# Designing a minibinder for a ParB/Sulfiredoxin domain-containing protein

Target sequence, from a ParB/Sulfiredoxin domain-containing protein: MANPSIQLLAVSYLEPNPFQPRNKIAEADILELADSIKQFGVLEPLVVANTPAGYQIIAGERRWRAAKIAGLSEVPVIIKKTSPREMLEIALIENVQRTNLSAIERAQAFQQLQRDFSFSVADIARRISKSSSYVSNTLKLLTLPDAIKDGLLGGSISEGHARAISGILDEPTMVAVYKRILKENASVRRAEELARHAKEESGDPKFRTSPGVYAIDNSKLKHWEKTLQRMLAAKSKLKLVRTDRQTKISITLKGDVDQTQKDLEKIMSIIESQTE

Starting binder, 94 residues: PSEKLLEELEKERQNFYIEMYELWVEYEPPEESLEKHRKVYKEFKKELDKLIEEFKKNPTEENYEKLKEKQREVFKEYMEKLKEILEKWQKEKQ

Here is the predicted structure of the unmutated complex.
Amino acid sequence: MANPSIQLLAVSYLEPNPFQPRNKIAEADILELADSIKQFGVLEPLVVANTPAGYQIIAGERRWRAAKIAGLSEVPVIIKKTSPREMLEIALIENVQRTNLSAIERAQAFQQLQRDFSFSVADIARRISKSSSYVSNTLKLLTLPDAIKDGLLGGSISEGHARAISGILDEPTMVAVYKRILKENASVRRAEELARHAKEESGDPKFRTSPGVYAIDNSKLKHWEKTLQRMLAAKSKLKLVRTDRQTKISITLKGDVDQTQKDLEKIMSIIESQTE
Amino acid sequence: PSEKLLEELEKERQNFYIEMYELWVEYEPPEESLEKHRKVYKEFKKELDKLIEEFKKNPTEENYEKLKEKQREVFKEYMEKLKEILEKWQKEKQ
């Protein structure tokens, strides 16, 4: 297929990308580029879209700004064919990436992409070069009570604070922890501690580490593991998995066959001695 | 600080762009109709740019709130004009 045609457009017809932060690039860098453009012109065409607002720059904003400083009246462009719907998609993707967006506003923008363009969490993550967990955790912020969302929007708490308490199922408990975070001016780490404590006080077995697994007192498990390690020569690891139908204890003995056989026989001899 | 307030004004301008594109999607106007919109848009943008420059000259919270309200009024007026233009073209196409 033929290459897209390059044409010249007046610099004044081009519009900047409204979603990019104002000039993160030092003005000196733009001035240096302007000197080069003054001497050689714009060698690589800008990419623009034809919109109601004019020819909106998709790529080449630095060259456009430098061309204006250099005094050029026209620049070479490639006009990318875009539909109104494609342009809205581009605008929404760029909007979600701007630095002045709050976590809630970003979550709302993600939700709009899902609703309007049927994007999955993975689709969004790919488009913005972030992990799927980043996107899903951001979307989860939309489920917070209004009072907490307002605090996040107003800057009373950070995204880290909101994430720390979002796992609390009981809404009155979540709000109570939120209020305590505000009173203590708590750090994110402290907020995580408060949330963990609040979940433990509720005794809710639904907050286990994985589906079908019930939490057990980790201090007891660590104590048992340490006791086992003192008794055995090989490195040993103790796992406990509890469901509503069974408790499974797994002992892993690391070492060669001879060493692990000796440790296994030690364990079994202790069990066998209980026939007394 | 005044830089944070400037960023908030610019953030609201970015939201205006999303609303403009949503309206554009709704009406799907033909490409040749875009020229007439550009004149109205440039007047709107000029007014917004004046507000940003006014804020930079007196960057207080009081001036920010005043200019934020003015910015919203300018955008509301622009969107009404844009919608009228789009509805007229839609009727003429039928």

The binder's first helix lies across a largely nonpolar target surface formed by Phe19, Pro84, Leu88, Ala91 and Leu92, with Arg98 and Asn100 at one edge. Its second helix meets the target's turn from Asn50 to Gly54.

All structures and outcomes here are computed predictions, plausible but untested by experiment. Each variant makes two substitutions in the parent sequence, meaning the best binder so far.

## 1. Positions 31 and 34

With glutamate 31 to threonine and leucine 34 to methionine, which binds more strongly, variant or parent? Their predicted binding looks equivalent. Binder residue 31 only grazes the target's Asn50 in either form. Leu34 rests against the target's Asn50 and Pro52, whereas the more flexible methionine finds no lasting contact, apparently at little cost.

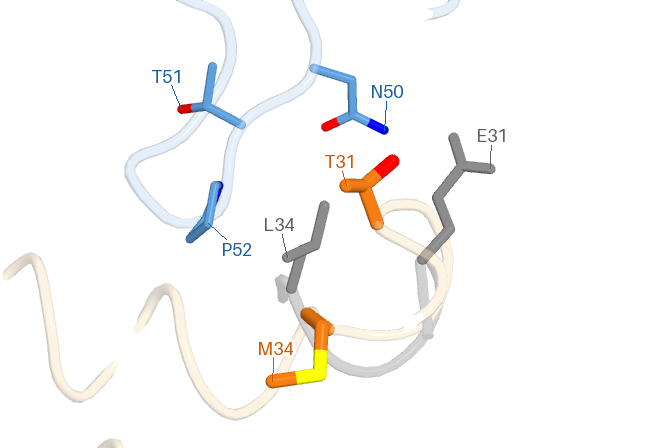
Glutamate 31 to threonine and leucine 34 to methionine by target Asn50, Thr51 and Pro52, with old side chains gray, new ones orange and target residues blue. Dashes in these pictures mark polar contacts in a single prediction; the discussion ignores those that don't recur across predictions.

## 2. Positions 14 and 38

Does binding survive glutamine 14 to methionine and arginine 38 to glutamine intact? Yes, it is predicted to stay about the same. Met14 gives up hydrogen bonds to the target's Pro18 backbone and Arg98 but still packs against Phe19 and Arg98. Gln38 keeps the hydrogen bond to the target's Asn50 and adds one to the Thr51 backbone, so a neutral polar group seems adequate here.

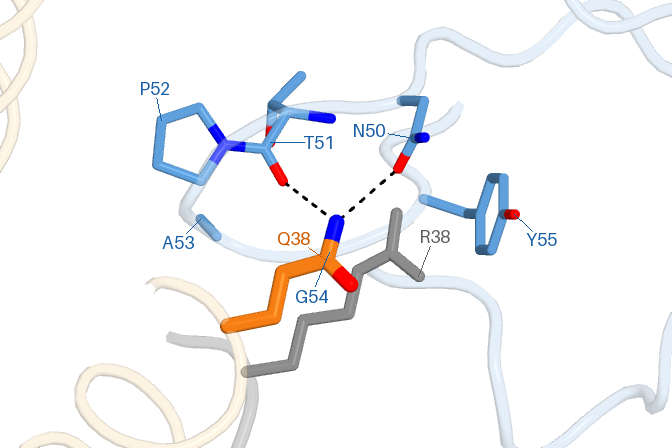
Arginine 38 to glutamine beside target Asn50 through Tyr55.

## 3. Positions 10 and 38

Do glutamate 10 to tyrosine and arginine 38 to glutamine leave binding unchanged? Yes, essentially unchanged in the model. Tyr10 leans on the target's Arg22, which glutamate hardly reaches, and Gln38 again hydrogen-bonds to the target's Asn50 and Thr51. The added contacts bring no evident gain.

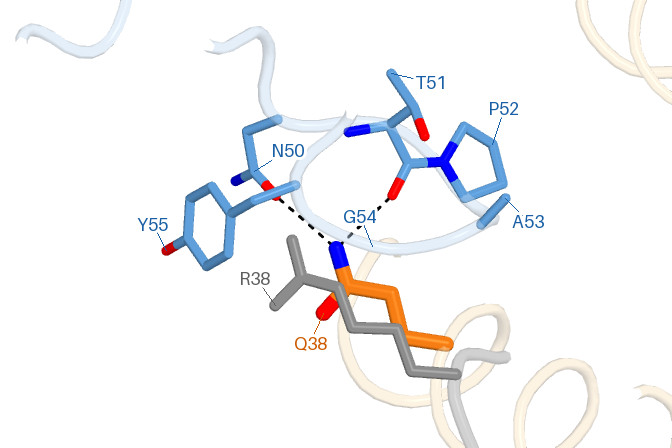
Arginine 38 to glutamine at the target turn around Asn50, Thr51 and Pro52.

## 4. Positions 15 and 31

Do asparagine 15 to leucine and glutamate 31 to arginine damage binding? They do, and predicted binding suffers badly. The variant cannot be placed reliably on the target, so its contacts are unknown. Leucine cannot reproduce Asn15's hydrogen bond to the target's Arg98, and arginine reverses the charge at binder position 31. Either could be responsible.

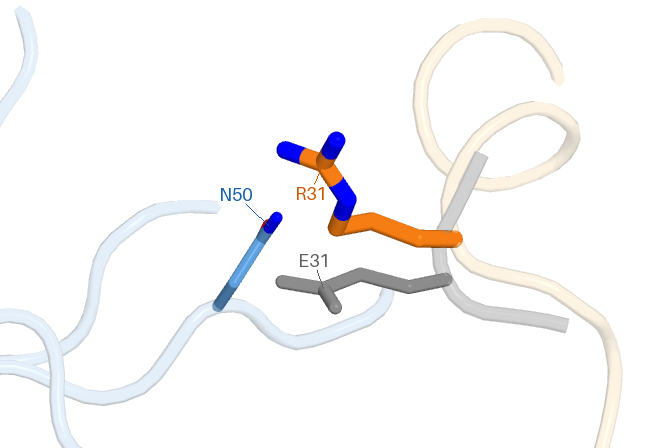
Glutamate 31 to arginine near target Asn50.

## 5. Positions 14 and 38

Where does the variant with glutamine 14 to glutamate and arginine 38 to glutamate stand? Far behind the parent sequence in predicted binding. No dependable bound arrangement emerges. Both parent side chains donate hydrogen bonds to the target, which charged glutamate cannot do. Yet variant 2 tolerates losing those at position 14, so the added negative charge is a likelier cause, though the position at fault is uncertain.

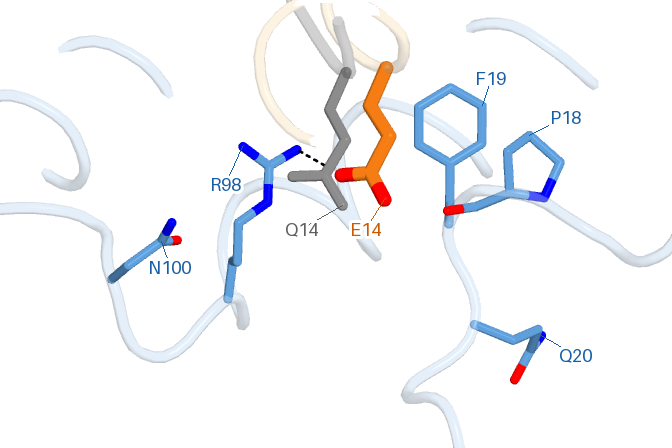
Glutamine 14 to glutamate near target Pro18, Phe19 and Arg98.

## 6. Positions 14 and 18

Briefly, what do glutamine 14 to lysine and isoleucine 18 to arginine do to binding? They are predicted to impair it. Lys14 trades glutamine's hydrogen bonds for a salt bridge to the target's Glu94. Ile18 nestles among the target's Phe19, Ala91, Leu92 and Asn95, while Arg18 retains only Leu92. A charged group probably suits this mostly nonpolar patch poorly.

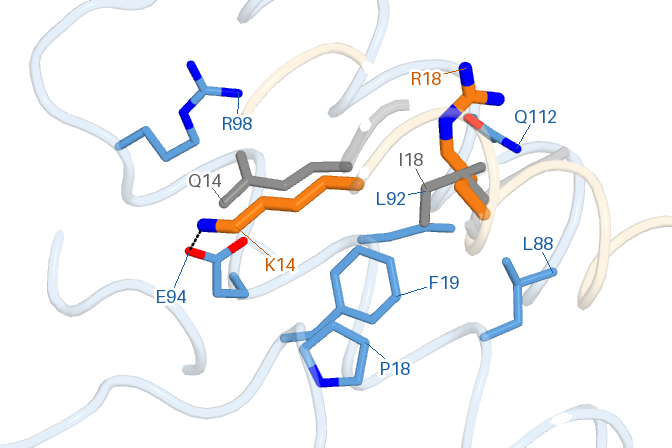
Glutamine 14 to lysine and isoleucine 18 to arginine near target Phe19, Leu92 and Glu94.

## 7. Positions 11 and 34

With lysine 11 to tryptophan and leucine 34 to isoleucine, which sequence binds more strongly? The parent, according to the prediction. Trp11 lies against the target's Arg98 and Asn100 but loses lysine's salt bridge to Glu105 and hydrogen bond to the Asn100 backbone. Ile34 touches the target's Thr51 instead of Pro52. Since variant 1 tolerates lost packing at position 34, removing the lysine is the likelier problem.

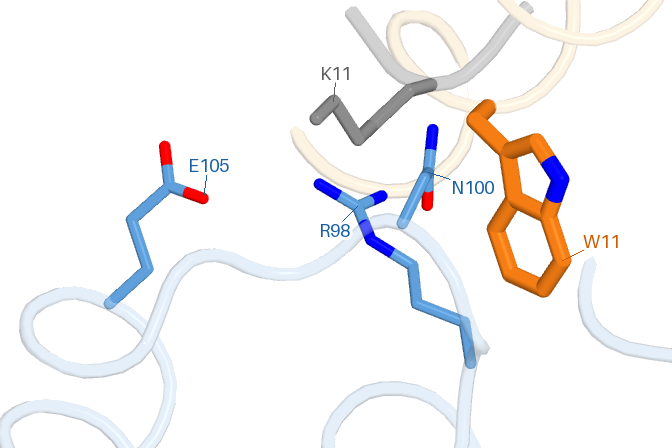
Lysine 11 to tryptophan beside target Arg98, Asn100 and Glu105.

## 8. Positions 14 and 34

Does binding survive glutamine 14 to alanine and leucine 34 to phenylalanine intact? Yes, and it is predicted to improve. Ala14 forfeits glutamine's hydrogen bonds but still touches the target's Phe19 and Arg98. Phe34 covers the target's Thr51 as well as Asn50 and Pro52. A smaller side chain may let the first helix settle while the ring spans more of the turn, but their contributions cannot be separated. Both substitutions enter the parent sequence.

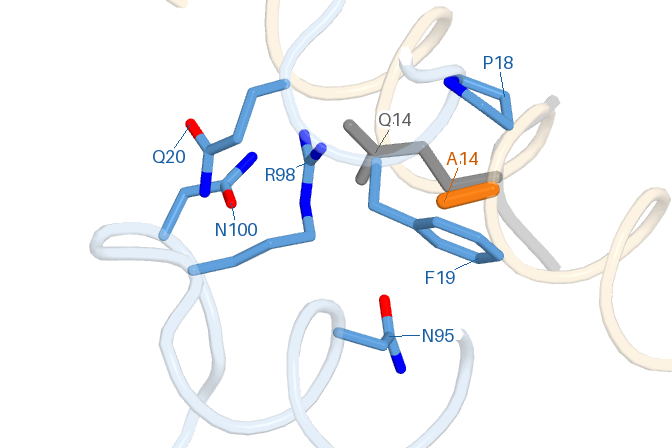
Glutamine 14 to alanine near target Pro18, Phe19 and Arg98.

## 9. Positions 21 and 37

Do tyrosine 21 to leucine and histidine 37 to glutamine leave binding unchanged? No, predicted binding goes up. Leu21 keeps tyrosine's packing against the target's Met87 and Leu88 but gives up Phe19, Ala91 and a hydrogen bond to Gln56. The binder's Tyr17 takes over that bond, and its Lys45 gains a salt bridge to the target's Glu15. Gln37, like histidine, sits against the target's Pro52. The compact leucine may let its neighbors fit better, though neither substitution is tested alone. Both join the parent sequence.

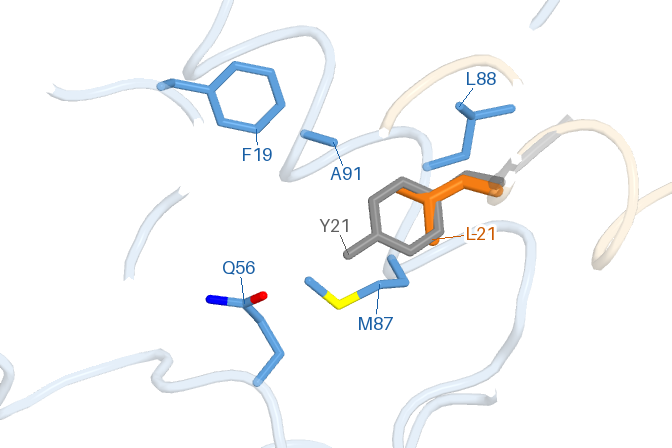
Tyrosine 21 to leucine near target Gln56, Met87 and Leu88.

## 10. Positions 14 and 34

Do alanine 14 to glycine and phenylalanine 34 to leucine damage binding? They do not, as modelled binding stays about level. Gly14 only skims the target's Phe19, where alanine packs, while Leu34 reaches the same target residues as the ring: Asn50, Thr51 and Pro52. An aromatic residue therefore seems optional at position 34. The parent sequence is kept.

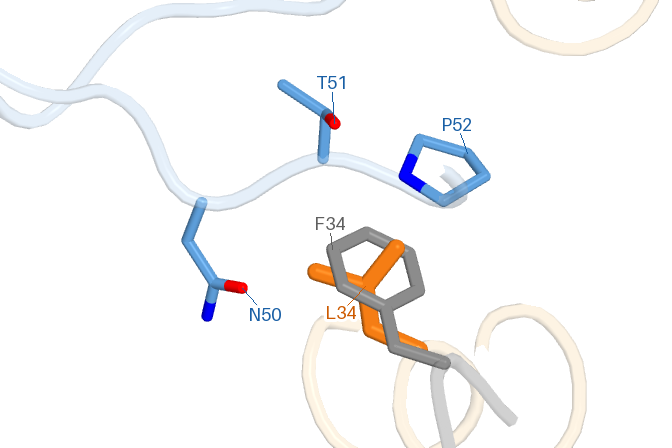
Phenylalanine 34 to leucine against target Asn50, Thr51 and Pro52.

## 11. Positions 10 and 21

Where does the variant with glutamate 10 to tyrosine and leucine 21 to aspartate stand? Far behind the parent sequence in computed binding. Tyr10 again meets the target's Arg22. Asp21 keeps the target's Leu88 but loses Met87, and the binder's Tyr17 loses its bond to the target's Gln56. Because variant 3 tolerates Tyr10, the probable cause is a carboxylate shielded from water against a nonpolar surface.

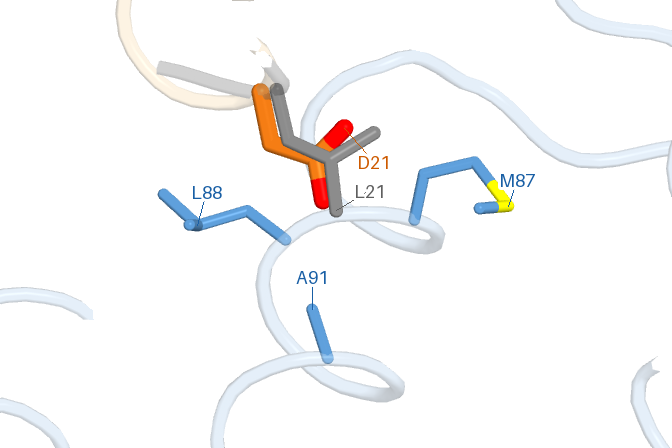
Leucine 21 to aspartate beside target Met87, Leu88 and Ala91.

## 12. Positions 17 and 37

Briefly, what do tyrosine 17 to tryptophan and glutamine 37 to proline do to binding? They have little predicted effect. Trp17 preserves tyrosine's packing on the target's Pro18 and Phe19 and its hydrogen bond to Gln56, and also reaches Glu15 and Ala53. Pro37 still touches the target's Pro52, but the binder's Arg38 loses its bond to the target's Thr51 backbone. Proline tends to distort helices, so gains and losses may cancel. The parent sequence stays.

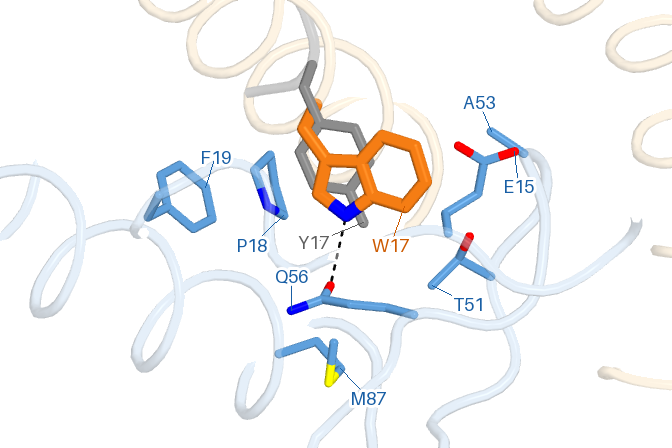
Tyrosine 17 to tryptophan near target Pro18, Phe19, Ala53 and Gln56.

## 13. Positions 14 and 24

With alanine 14 to methionine and tryptophan 24 to phenylalanine, which sequence binds more strongly? The parent is predicted to. Met14 adds contacts with the target's Pro18 and Arg98. Trp24 spans the target's Thr51, Pro52, Pro84 and Met87, whereas the smaller phenylalanine reaches only the two prolines. That lost coverage is a plausible cause, although methionine may also surrender some advantage of alanine.

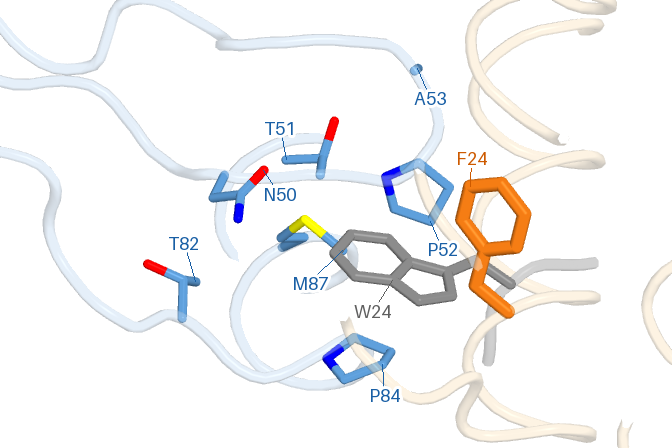
Tryptophan 24 to phenylalanine among target Thr51, Pro52, Pro84 and Met87.

## 14. Positions 18 and 37

Does binding survive isoleucine 18 to tryptophan and glutamine 37 to tyrosine intact? No, it is predicted to weaken sharply. Trp18 gains the target's Leu88 and Ala91 but loses Asn95, and the binder's Lys11 lets go of the target's Asn100. Tyr37 keeps the contact with the target's Pro52. Position 37 accepts several other shapes, so the bulky tryptophan may be displacing the first helix.

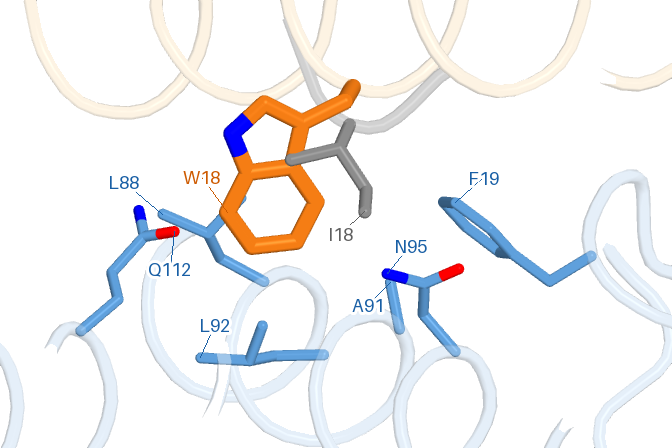
Isoleucine 18 to tryptophan among target Phe19, Leu88, Ala91, Leu92 and Asn95.

## What this target wants from a binder

The best design is variant 9, which carries Ala14, Leu21, Phe34 and Gln37 and is predicted to bind far better than the start, with a confidently modelled interface.

Final sequence: PSEKLLEELEKERANFYIEMLELWVEYEPPEESFEKQRKVYKEFKKELDKLIEEFKKNPTEENYEKLKEKQREVFKEYMEKLKEILEKWQKEKQ

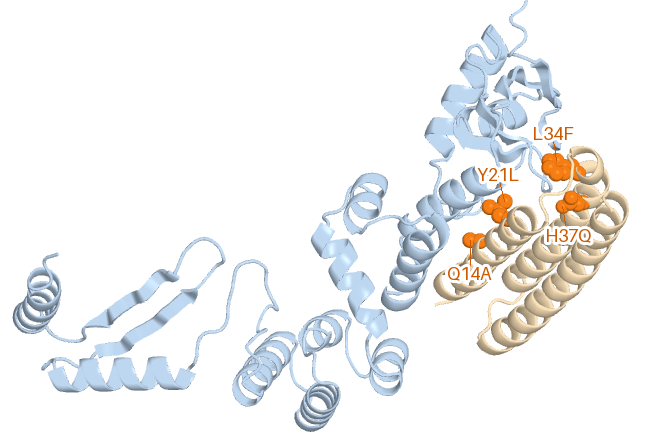
The final complex, with the target pale blue, the binder pale orange and side chains that differ from the start as orange spheres.

Because substitutions come in pairs, preferences at single positions are inferences. The predictions favor a nonpolar face on the binder's first helix: medium-sized aliphatic residues at 18 and 21 against the target's Phe19, Met87, Leu88 and Leu92, tryptophan at 24 bridging the target's Pro52 and Pro84, and Val25 alongside. A small residue suits binder position 14, and an aromatic hydrogen-bond donor at 17 reaches the target's Gln56.

At the edges, they favor keeping the binder's Lys11 for the target's Asn100 and Glu105. The target's turn around Pro52 accepts phenylalanine or leucine at binder position 34 and arginine or glutamine at 38, while position 37 seems permissive.

The predictions discourage charge at binder positions 18 and 21, extra bulk at 18 and a smaller ring at 24. They also disfavor paired glutamates at 14 and 38, and Leu15 combined with Arg31.